# Side-chain changes in a nanobody against a plasmid stabilization protein

The starting design is a nanobody of 125 residues, set against a plasmid stabilization system protein from Planctomycetota, or possibly one domain of it.

Target sequence: MDYKLIWSPDALTDIEAIGDYISRDSAFYAESTVLKIYESPQSLVNFPKQGRVIPEIGNQNIRELFVFQYRIIYEIKCDEIHILTVIHGKRLLERDQI

Starting nanobody: EVQLVESGGGLVQPGGSLRLSCAASGVTSSSIYMGWFRQAPGKGREFVATHSSVRGRPRTNYADSVKGRFTISRDNAGNSVYLQMNSLRAEDTAVYYCLFVVASDSGGYYLYAYWGQGTQVTVSS

Structure prediction before any mutation:
């Protein structure tokens, strides 16, 4: 089954905020992280369930990938994979981010 | 199909200047992230300068080695990105690649990253 990868505007805003935050200390690390976050979810189109179910949610269709210390939160919806938000790994996912 | 063409490379003496251009053709959607990367012989590709603008939030970054000497810019339509390189040094010698991350139609639902073919910059006396 061919899945389509769809990025929410909120996830794009999160990526830019992450890049801005990291760039205060390291432009190299900021851009390496941003690109890795853009690239990592591509594998989901072949392996949509490779991310783990998020512990604080428990929904089989809402999962996460880790990139460095960041969590890429995504939802499987029919033949689409929606990248919902990107948050730091030490932060709990808030209900309004889903 | 999207194609990226870099231009403006060449041979220049230390202390000189070059301006790189990258023109995107076949773009039907907005570019949200664009920049310049470079690869010297025997090394990995490294970040030089980037610019993004997502929902009115601009971000511009430079590698420490080029900060103050290089300036990234773009045209208003977002189909071209430029790198003004001043005070060039021997260690700036590399193939320079442009990158565009393009969002399809509906505000970023499909993202595609495109790399240019590279343009050679050589700084030598």
């Amino acid at each position: 089954m061919d899945y389509k990868l769809i990025w929410s505007p909120d996830a794009l805003t999160d990526i830019e905020a992450i890049g801005d935050y990291i760039s205060r200390d390291s432009a190299f690390y900021a851009e390496s992280t941003v690109l890795k976050i853009y690239e990592s979810p591509q594998s989901l189109v072949n392996f949509p369930k490779q991310g783990r179910v998020i512990p604080e949610i428990g929904n089989q269709n809402i999962r996460e990938l880790f990139v460095f210390q960041y969590r890429i939160i995504y939802e499987i919806k029919c033949d689409e994979i929606h990248i919902l938000t990107v948050i730091h790994g030490k932060r709990l996912l808030e209900r309004d981010q889903i | 199909e999207v194609q990226l063409v870099e231009s403006g490379g060449g041979l220049v003496q230390p202390g000189g200047s070059l301006r790189l251009s990258c023109a995107a053709s076949g773009v039907t959607s907005s570019s949200i992230y664009m920049g310049w990367f470079r690869q010297a012989p025997g090394k990995g590709r490294e970040f030089v300068a980037t610019h993004s603008s997502v929902r009115g939030r601009p971000r511009t970054n430079y590698a420490d080695s080029v900060k103050g000497r290089f300036t990234i810019s773009r045209d208003n339509a977002g189909n071209s990105v430029y790198l003004q390189m001043n005070s060039l040094r021997a260690e700036d010698t590399a193939v320079y690649y442009c990158l565009f991350v393009v969002a399809s139609d509906s505000g970023g639902y499909y993202l595609y990253a495109y790399w240019g073919q590279g343009t050679q910059v050589t700084v030598s006396s």

Residues are numbered sequentially along each chain, without an antibody numbering scheme. Nothing here was made or tested in a laboratory: the structures and the effects on binding are all computed.

The nanobody covers a largely helical face of the target. Its Y33 (CDR1), T50 and R59 (CDR2) and N61 (framework) gather around target E31, while CDR2 also reaches target E16 and D20. Framework residues F37 and F47 rest against target L35 and F28, respectively. CDR3 runs beside the target strand spanning K4 to W7.

Each mutant is built on the template, meaning the best design so far, and compared with it. All changes are in the nanobody.

## Y33H/R55K/Y109L

Nanobody Y33 hydrogen-bonds to target E31 and lies against V34, L35 and Y38. R55 in CDR2 meets target P9 and forms a salt bridge with D10, and Y109 in CDR3 pairs its backbone with that of target W7.

The mutant is predicted to weaken binding and is not kept. It has no reliable modelled placement, so its contacts cannot explain the result or single out a change.

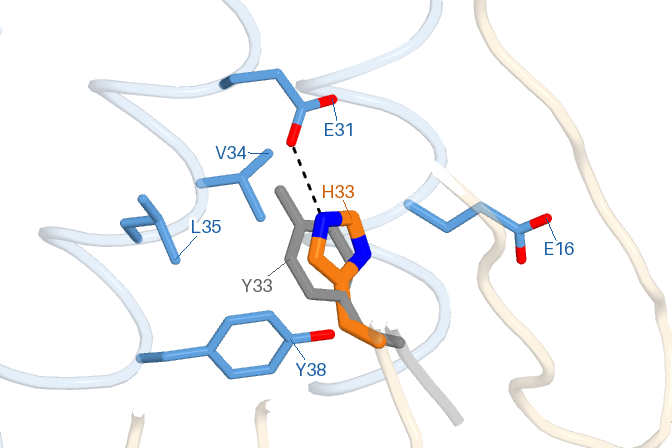
Y33H near target E31, V34, L35 and Y38, with the old side chain in gray, the new one in orange and target residues in blue. Only one of the repeated predictions is pictured each time, with dashes for its possible hydrogen bonds; the text counts only contacts that most of the models share.

## V54I/R59K/Y110V

In CDR2, V54 touches target L12 and E16, and R59 forms salt bridges with E16 and E31 while lying along G19 and D20. Y110 in CDR3 rests on target K4 and I6.

Weaker binding is predicted, and the template stays. The mutant's position on the target is uncertain. Lysine preserves charge but lacks arginine's broad, forked tip, which is one possible cost among these changes.

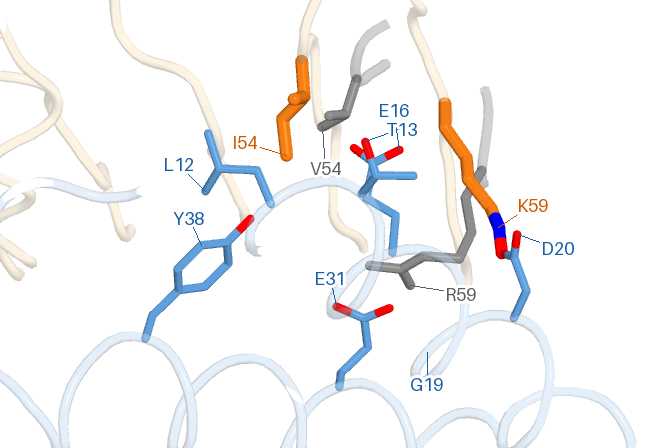
R59K and V54I beside target L12, E16, D20 and E31.

## V101I/A113I

Both changes enlarge small hydrophobic residues in CDR3, neither of which makes steady contact with the target.

Together they are predicted to strengthen binding greatly, and the mutant becomes the template. I101 now reaches target Y38, and I113 touches Y38, E39 and Q42. Nanobody N61 gains a hydrogen bond to target S23, although I32 leaves L12, Y33 leaves Y38 and T50 loses its bond to E31. The longer side chains probably fill space around the Y38 ring and shield it from water. How they share the credit is unknown.

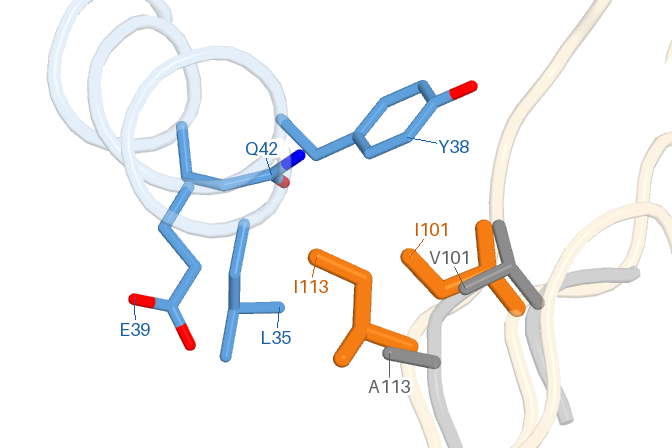
A113I and V101I near target L35, Y38, E39 and Q42.

## R59K/Y110F

In the new template, nanobody R59 forms salt bridges with target E16, D20 and E31. Y110 still lies against target K4 and I6.

This pair is predicted to weaken binding and is dropped. F110 keeps the tyrosine's contacts, but K59 pairs only with D20. Nanobody T50 regains its bond to E31, while N61 loses S23 and Y33 no longer fits closely against E31. Lysine is the likelier cause, since its single amino group cannot span scattered carboxylates as readily as arginine's guanidinium.

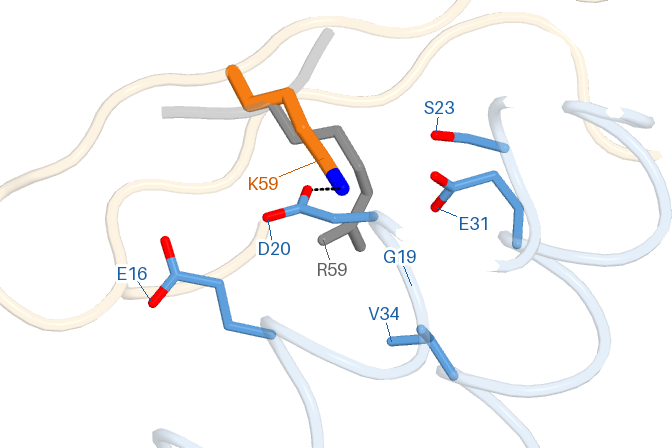
R59K among target E16, D20, S23 and E31.

## Y33W/Y109L/L111N

Nanobody Y33 bonds to target E31 and touches V34. Y109 pairs with the backbone of target W7 and leans on W7, P9 and L12, while L111 in CDR3 contacts target W7 and Y38.

Predicted binding falls sharply, so the template stands. No dependable arrangement of the complex emerges. A polar asparagine may suit the aromatic surroundings poorly, and tryptophan lacks the hydroxyl of Y33, but the effects cannot be separated.

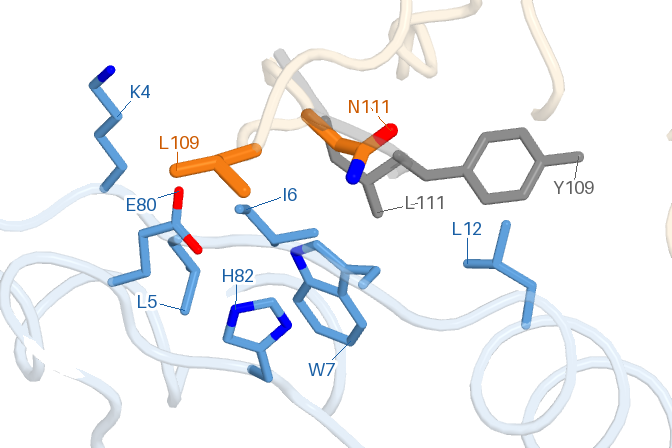
Y109L and L111N, laid onto the template's pose, near target I6, W7 and L12.

## R57V/R59M/Y110Q

Nanobody R57 in CDR2 only grazes target E16 and D20, whereas R59 forms salt bridges with both and with E31. Y110 covers target K4 and I6.

The mutant is predicted to weaken binding considerably and is set aside. Q110 retains its contacts and V57 brushes E16, but M59 merely rests against D20, without salt bridges. Nanobody S52 and N61 also lose their bonds to target E16 and S23, although T50 bonds to E31 again. Removing two positive charges opposite an acidic patch is the probable cost.

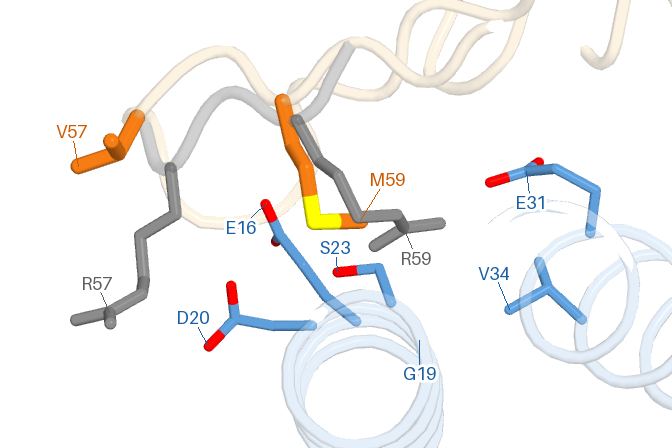
R59M and R57V facing target E16, D20 and E31.

## S52N/G108R/L111Q

S52 in CDR2 hydrogen-bonds to target E16. In CDR3, G108 skims target I6 and W7, and L111 touches W7 and Y38.

A large loss of binding is predicted, and the changes are discarded. The complex cannot be modelled with confidence, leaving the cause open. Like the earlier asparagine, glutamine at 111 would put an amide against aromatic rings, though neither is tried alone.

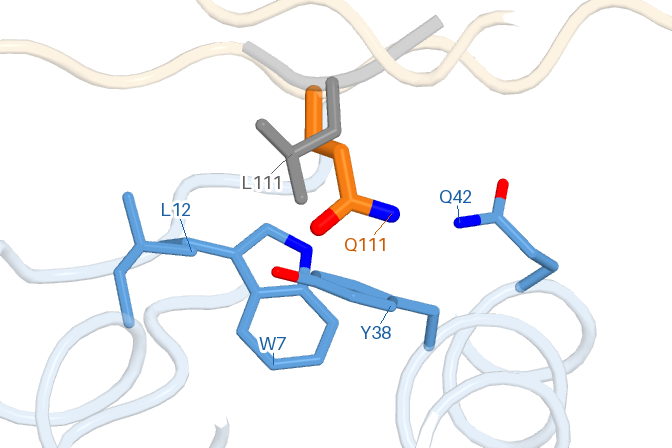
L111Q near target W7, L12, Y38 and Q42.

## R55K/R57S/I101F

Nanobody R55 now hydrogen-bonds to target T13, R57 sits at the fringe of E16 and D20, and I101 lies against Y38.

These changes are predicted to weaken binding greatly, leaving the template in place. With no trustworthy placement, there are no new contacts to examine. Phenylalanine might crowd Y38, but the loss of the arginines could also be responsible.

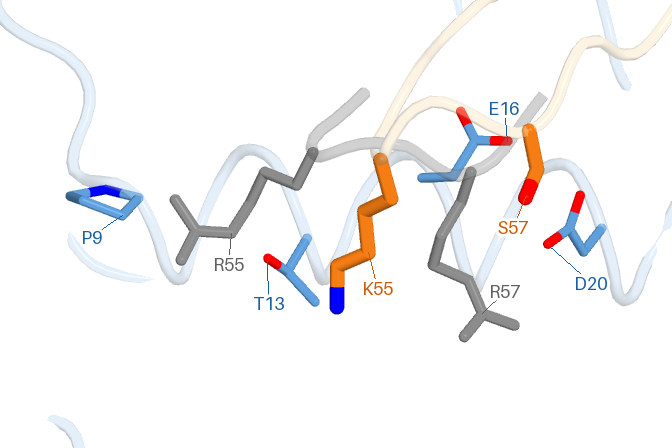
R55K and R57S, laid onto the template's pose, near target P9, T13, E16 and D20.

## L111V

This change shortens the CDR3 side chain that touches target W7 and Y38, while keeping it hydrophobic.

It is predicted to strengthen binding, and V111 joins the template. Valine touches the same rings, and nanobody T50 recovers its hydrogen bond to target E31. The contacts explain little, since that bond also returns in mutants predicted to bind more weakly. A compact, β-branched residue may simply fit better or favor an extended backbone here.

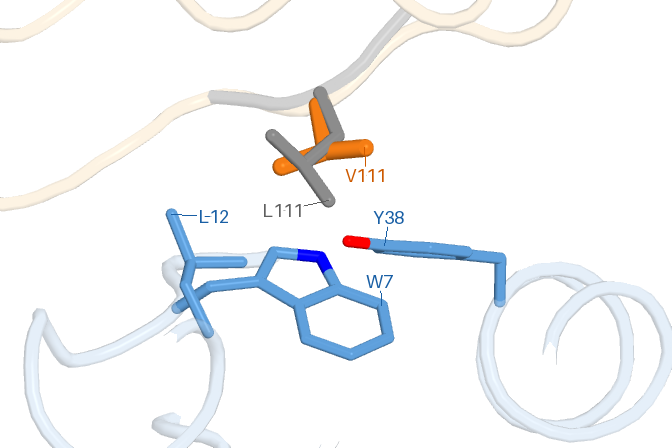
L111V beside target W7, L12 and Y38.

## I101S

Nanobody I101 rests against the ring of target Y38. Serine is smaller and polar.

This change alone is predicted to weaken binding severely, so isoleucine stays. The mutant has no well-defined place on the target. Position 101 probably needs a hydrophobic side chain, whether to cover Y38 or to support the shape of CDR3.

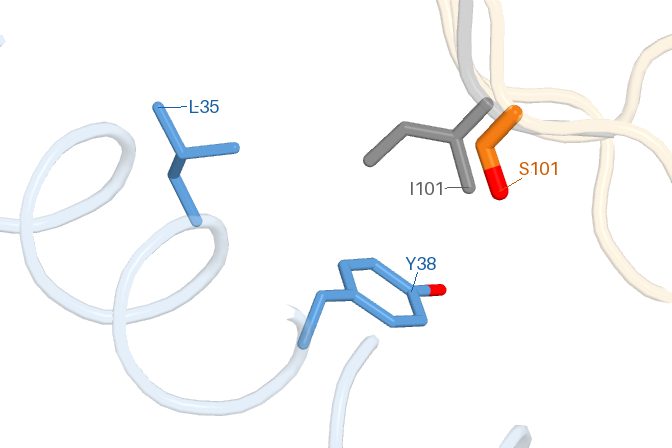
I101S near target L35 and Y38.

## T50L/R59K

Nanobody T50 hydrogen-bonds to target E31. R59 forms salt bridges with target E16, D20 and E31, bonds to the backbone of E16 and touches G19.

Much weaker binding is predicted, and neither change is kept. L50 touches E31 but cannot hydrogen-bond to it, and K59 again retains only D20. Nanobody Y33 also loses E31 and S52 loses E16. New contacts, from Y33 to target Y38 and from framework E46 to target F28, apparently do not compensate. The likely problem is an enclosed E31 carboxylate deprived of polar partners.

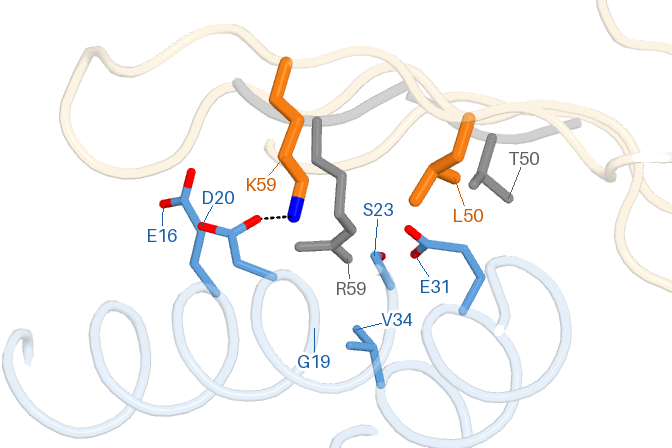
R59K and T50L near target E16, D20, E31 and V34.

## V54W/G108A

Nanobody V54 lies against target L12 and E16, and G108 passes lightly by I6 and W7.

Predicted binding is about the same, so the template is retained. W54 spreads across target P9, L12, T13 and E16 and hydrogen-bonds to T13, while A108 just brushes I6. Meanwhile, nanobody R55 loses its hold on T13. The tryptophan seems to take over its neighbor's role, which would explain why broader contact brings no net gain.

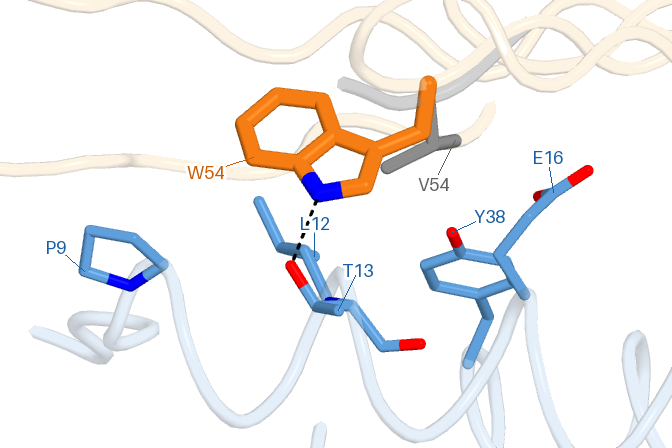
V54W against target P9, L12, T13 and E16.

## S30T/Y110I

S30 in CDR1 has no steady contact with the target. Y110 sits on target K4 and I6.

The pair leaves predicted binding essentially unchanged and is not adopted. T30 remains clear of the target, and I110 makes only a glancing contact with L5. Giving up the tyrosine's contacts so cheaply suggests that they contribute little.

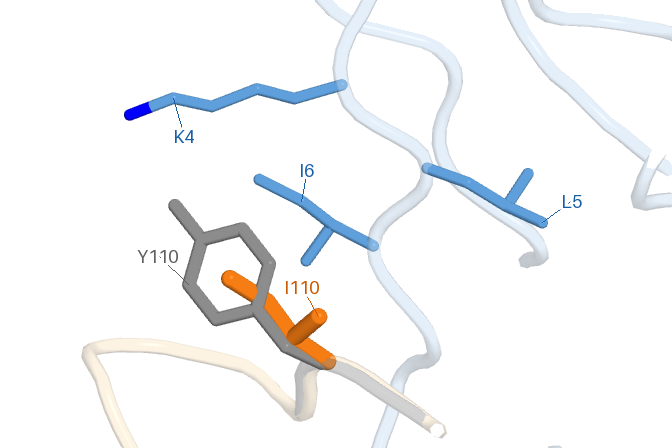
Y110I beside target K4, L5 and I6.

## S30T

Here the CDR1 change comes alone, adding a methyl group to a serine that lies away from the target.

No appreciable change in binding is predicted, and serine stays. T30 makes no steady contact either. It is therefore unlikely that S30T masked a cost of Y110I in the previous mutant.

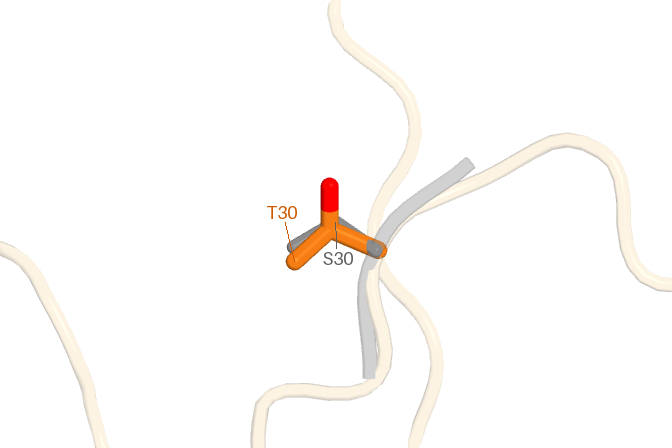
S30T, with no target residue close enough to be drawn.

## Y33V/I101V/I113G

All three changes shrink side chains. Nanobody Y33 meets target E31 and V34, I101 touches Y38, and I113 spans Y38, E39 and Q42.

The mutant is predicted to weaken binding drastically and goes no further. Its placement is unresolved. It plausibly loses both a hydrogen bond to E31 and the hydrophobic cover around Y38, though the share of each is unknown.

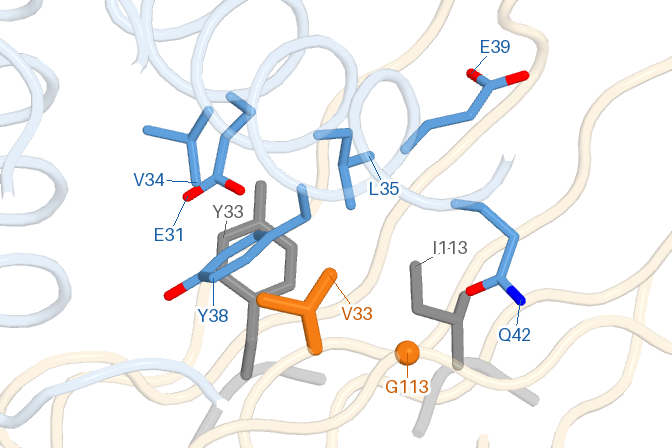
Y33V and I113G near target E31, V34, Y38, E39 and Q42.

## Y33K

Nanobody Y33 hydrogen-bonds to target E31 and lies against it and V34. Lysine replaces the ring with a flexible, positively charged chain.

The change is predicted to weaken binding, so tyrosine remains. K33 does form a salt bridge with E31 and still touches V34. However, nanobody N61 loses target S23, Y110 loses K4 and I113 loses Q42. The rigid ring may help seat the whole nanobody, and burying a charged lysine may cost more than its salt bridge repays.

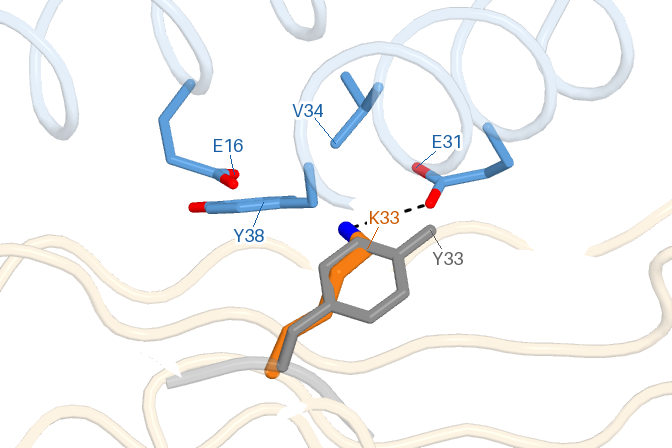
Y33K near target E16, E31, V34 and Y38.

## S53R/S104T/D105P

S53 lies in CDR2, and S104 and D105 lie in CDR3. None has steady contact with the target.

The combination is predicted to strengthen binding and becomes the template. R53 only grazes target E16, and T104 and P105 stay off the target. Yet nanobody V54, R55 and G56 now hydrogen-bond to E16 through their backbones, while the bonds from S52 to E16, R55 to T13 and T50 to E31 disappear. CDR2 appears to resettle around the glutamate. Proline may also stiffen CDR3, and the added positive net charge may suit this acidic face, but no change can be credited alone.

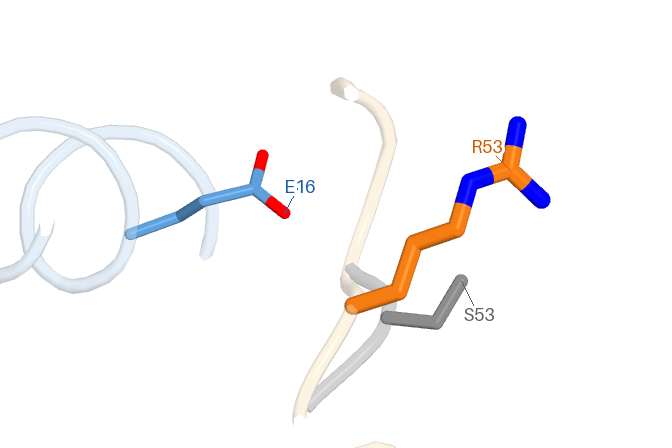
S53R near target E16.

## V54L/R59Q/Y109R

Nanobody V54 touches target L12 and E16 and bonds to E16 through its backbone. R59 forms salt bridges with target D20 and E31 and bonds to the E16 backbone. Y109 pairs with the backbone of target W7 and covers P9 and L12.

Predicted binding drops steeply, and the template is unchanged. Q59 offers only a hydrogen bond to D20. R109 keeps the backbone pairing but leaves P9 and L12, and L54 also leaves L12. The CDR2 backbone releases E16, and a new salt bridge from nanobody R57 to D20 does not rescue the mutant. Both the polar network and the hydrophobic cover probably suffer.

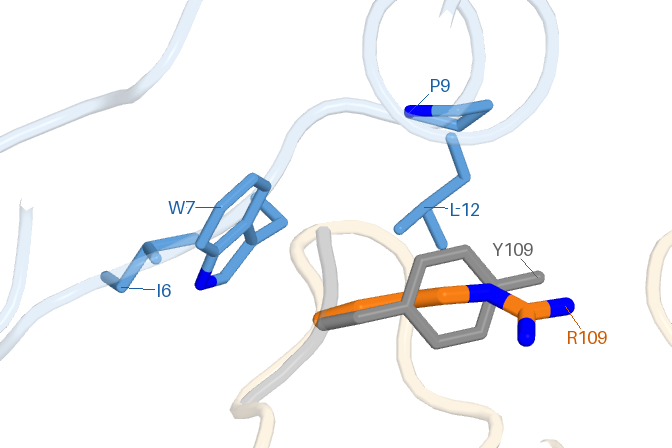
Y109R beside target I6, W7, P9 and L12.

## The resulting design

The best design carries S53R/V101I/S104T/D105P/L111V/A113I. Its modelled interface is confident, and it is predicted to bind far more strongly than the starting nanobody.

Final nanobody: EVQLVESGGGLVQPGGSLRLSCAASGVTSSSIYMGWFRQAPGKGREFVATHSRVRGRPRTNYADSVKGRFTISRDNAGNSVYLQMNSLRAEDTAVYYCLFIVATPSGGYYVYIYWGQGTQVTVSS

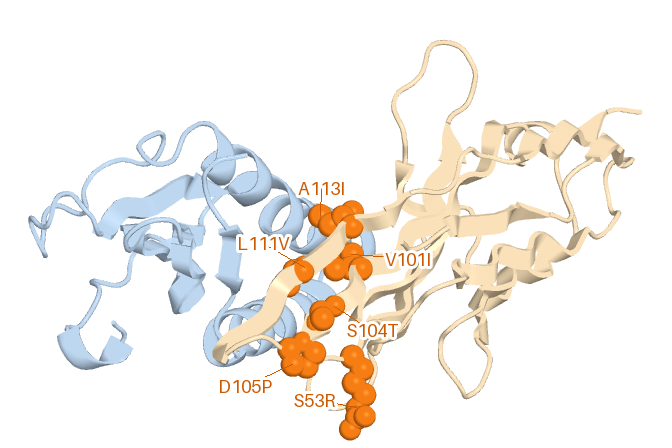
The whole final complex, with the target in pale blue, the nanobody in pale orange and side chains that differ from the start as orange spheres.

## What this target wants from a binder

Around target W7 and Y38, the predictions favor aliphatic side chains: isoleucine at nanobody positions 101 and 113, and valine over leucine at 111. Nanobody F37, L99 and W115 extend this hydrophobic surface over target L35, and F47 covers F28, although these positions were not varied.

Opposite target E16, D20 and E31, the predictions favor a network of polar partners: arginine at 59, tyrosine at 33, T50 and N61 beside E31, and a CDR2 backbone that cradles E16. Every mutant that replaces R59 is predicted to bind more weakly, even with lysine, though each carries other changes too.

At the target's strand, the favored design pairs the backbone of nanobody Y109 with W7 and lays its ring over P9 and L12. Nanobody positions 30 and 110 appear more tolerant, and tryptophan at 54 is accommodated without a predicted gain.

The predictions argue most directly against serine at 101 and lysine at 33. Less directly, they discourage polar residues at 111 and changes that strip target E31 of its hydrogen-bond partners.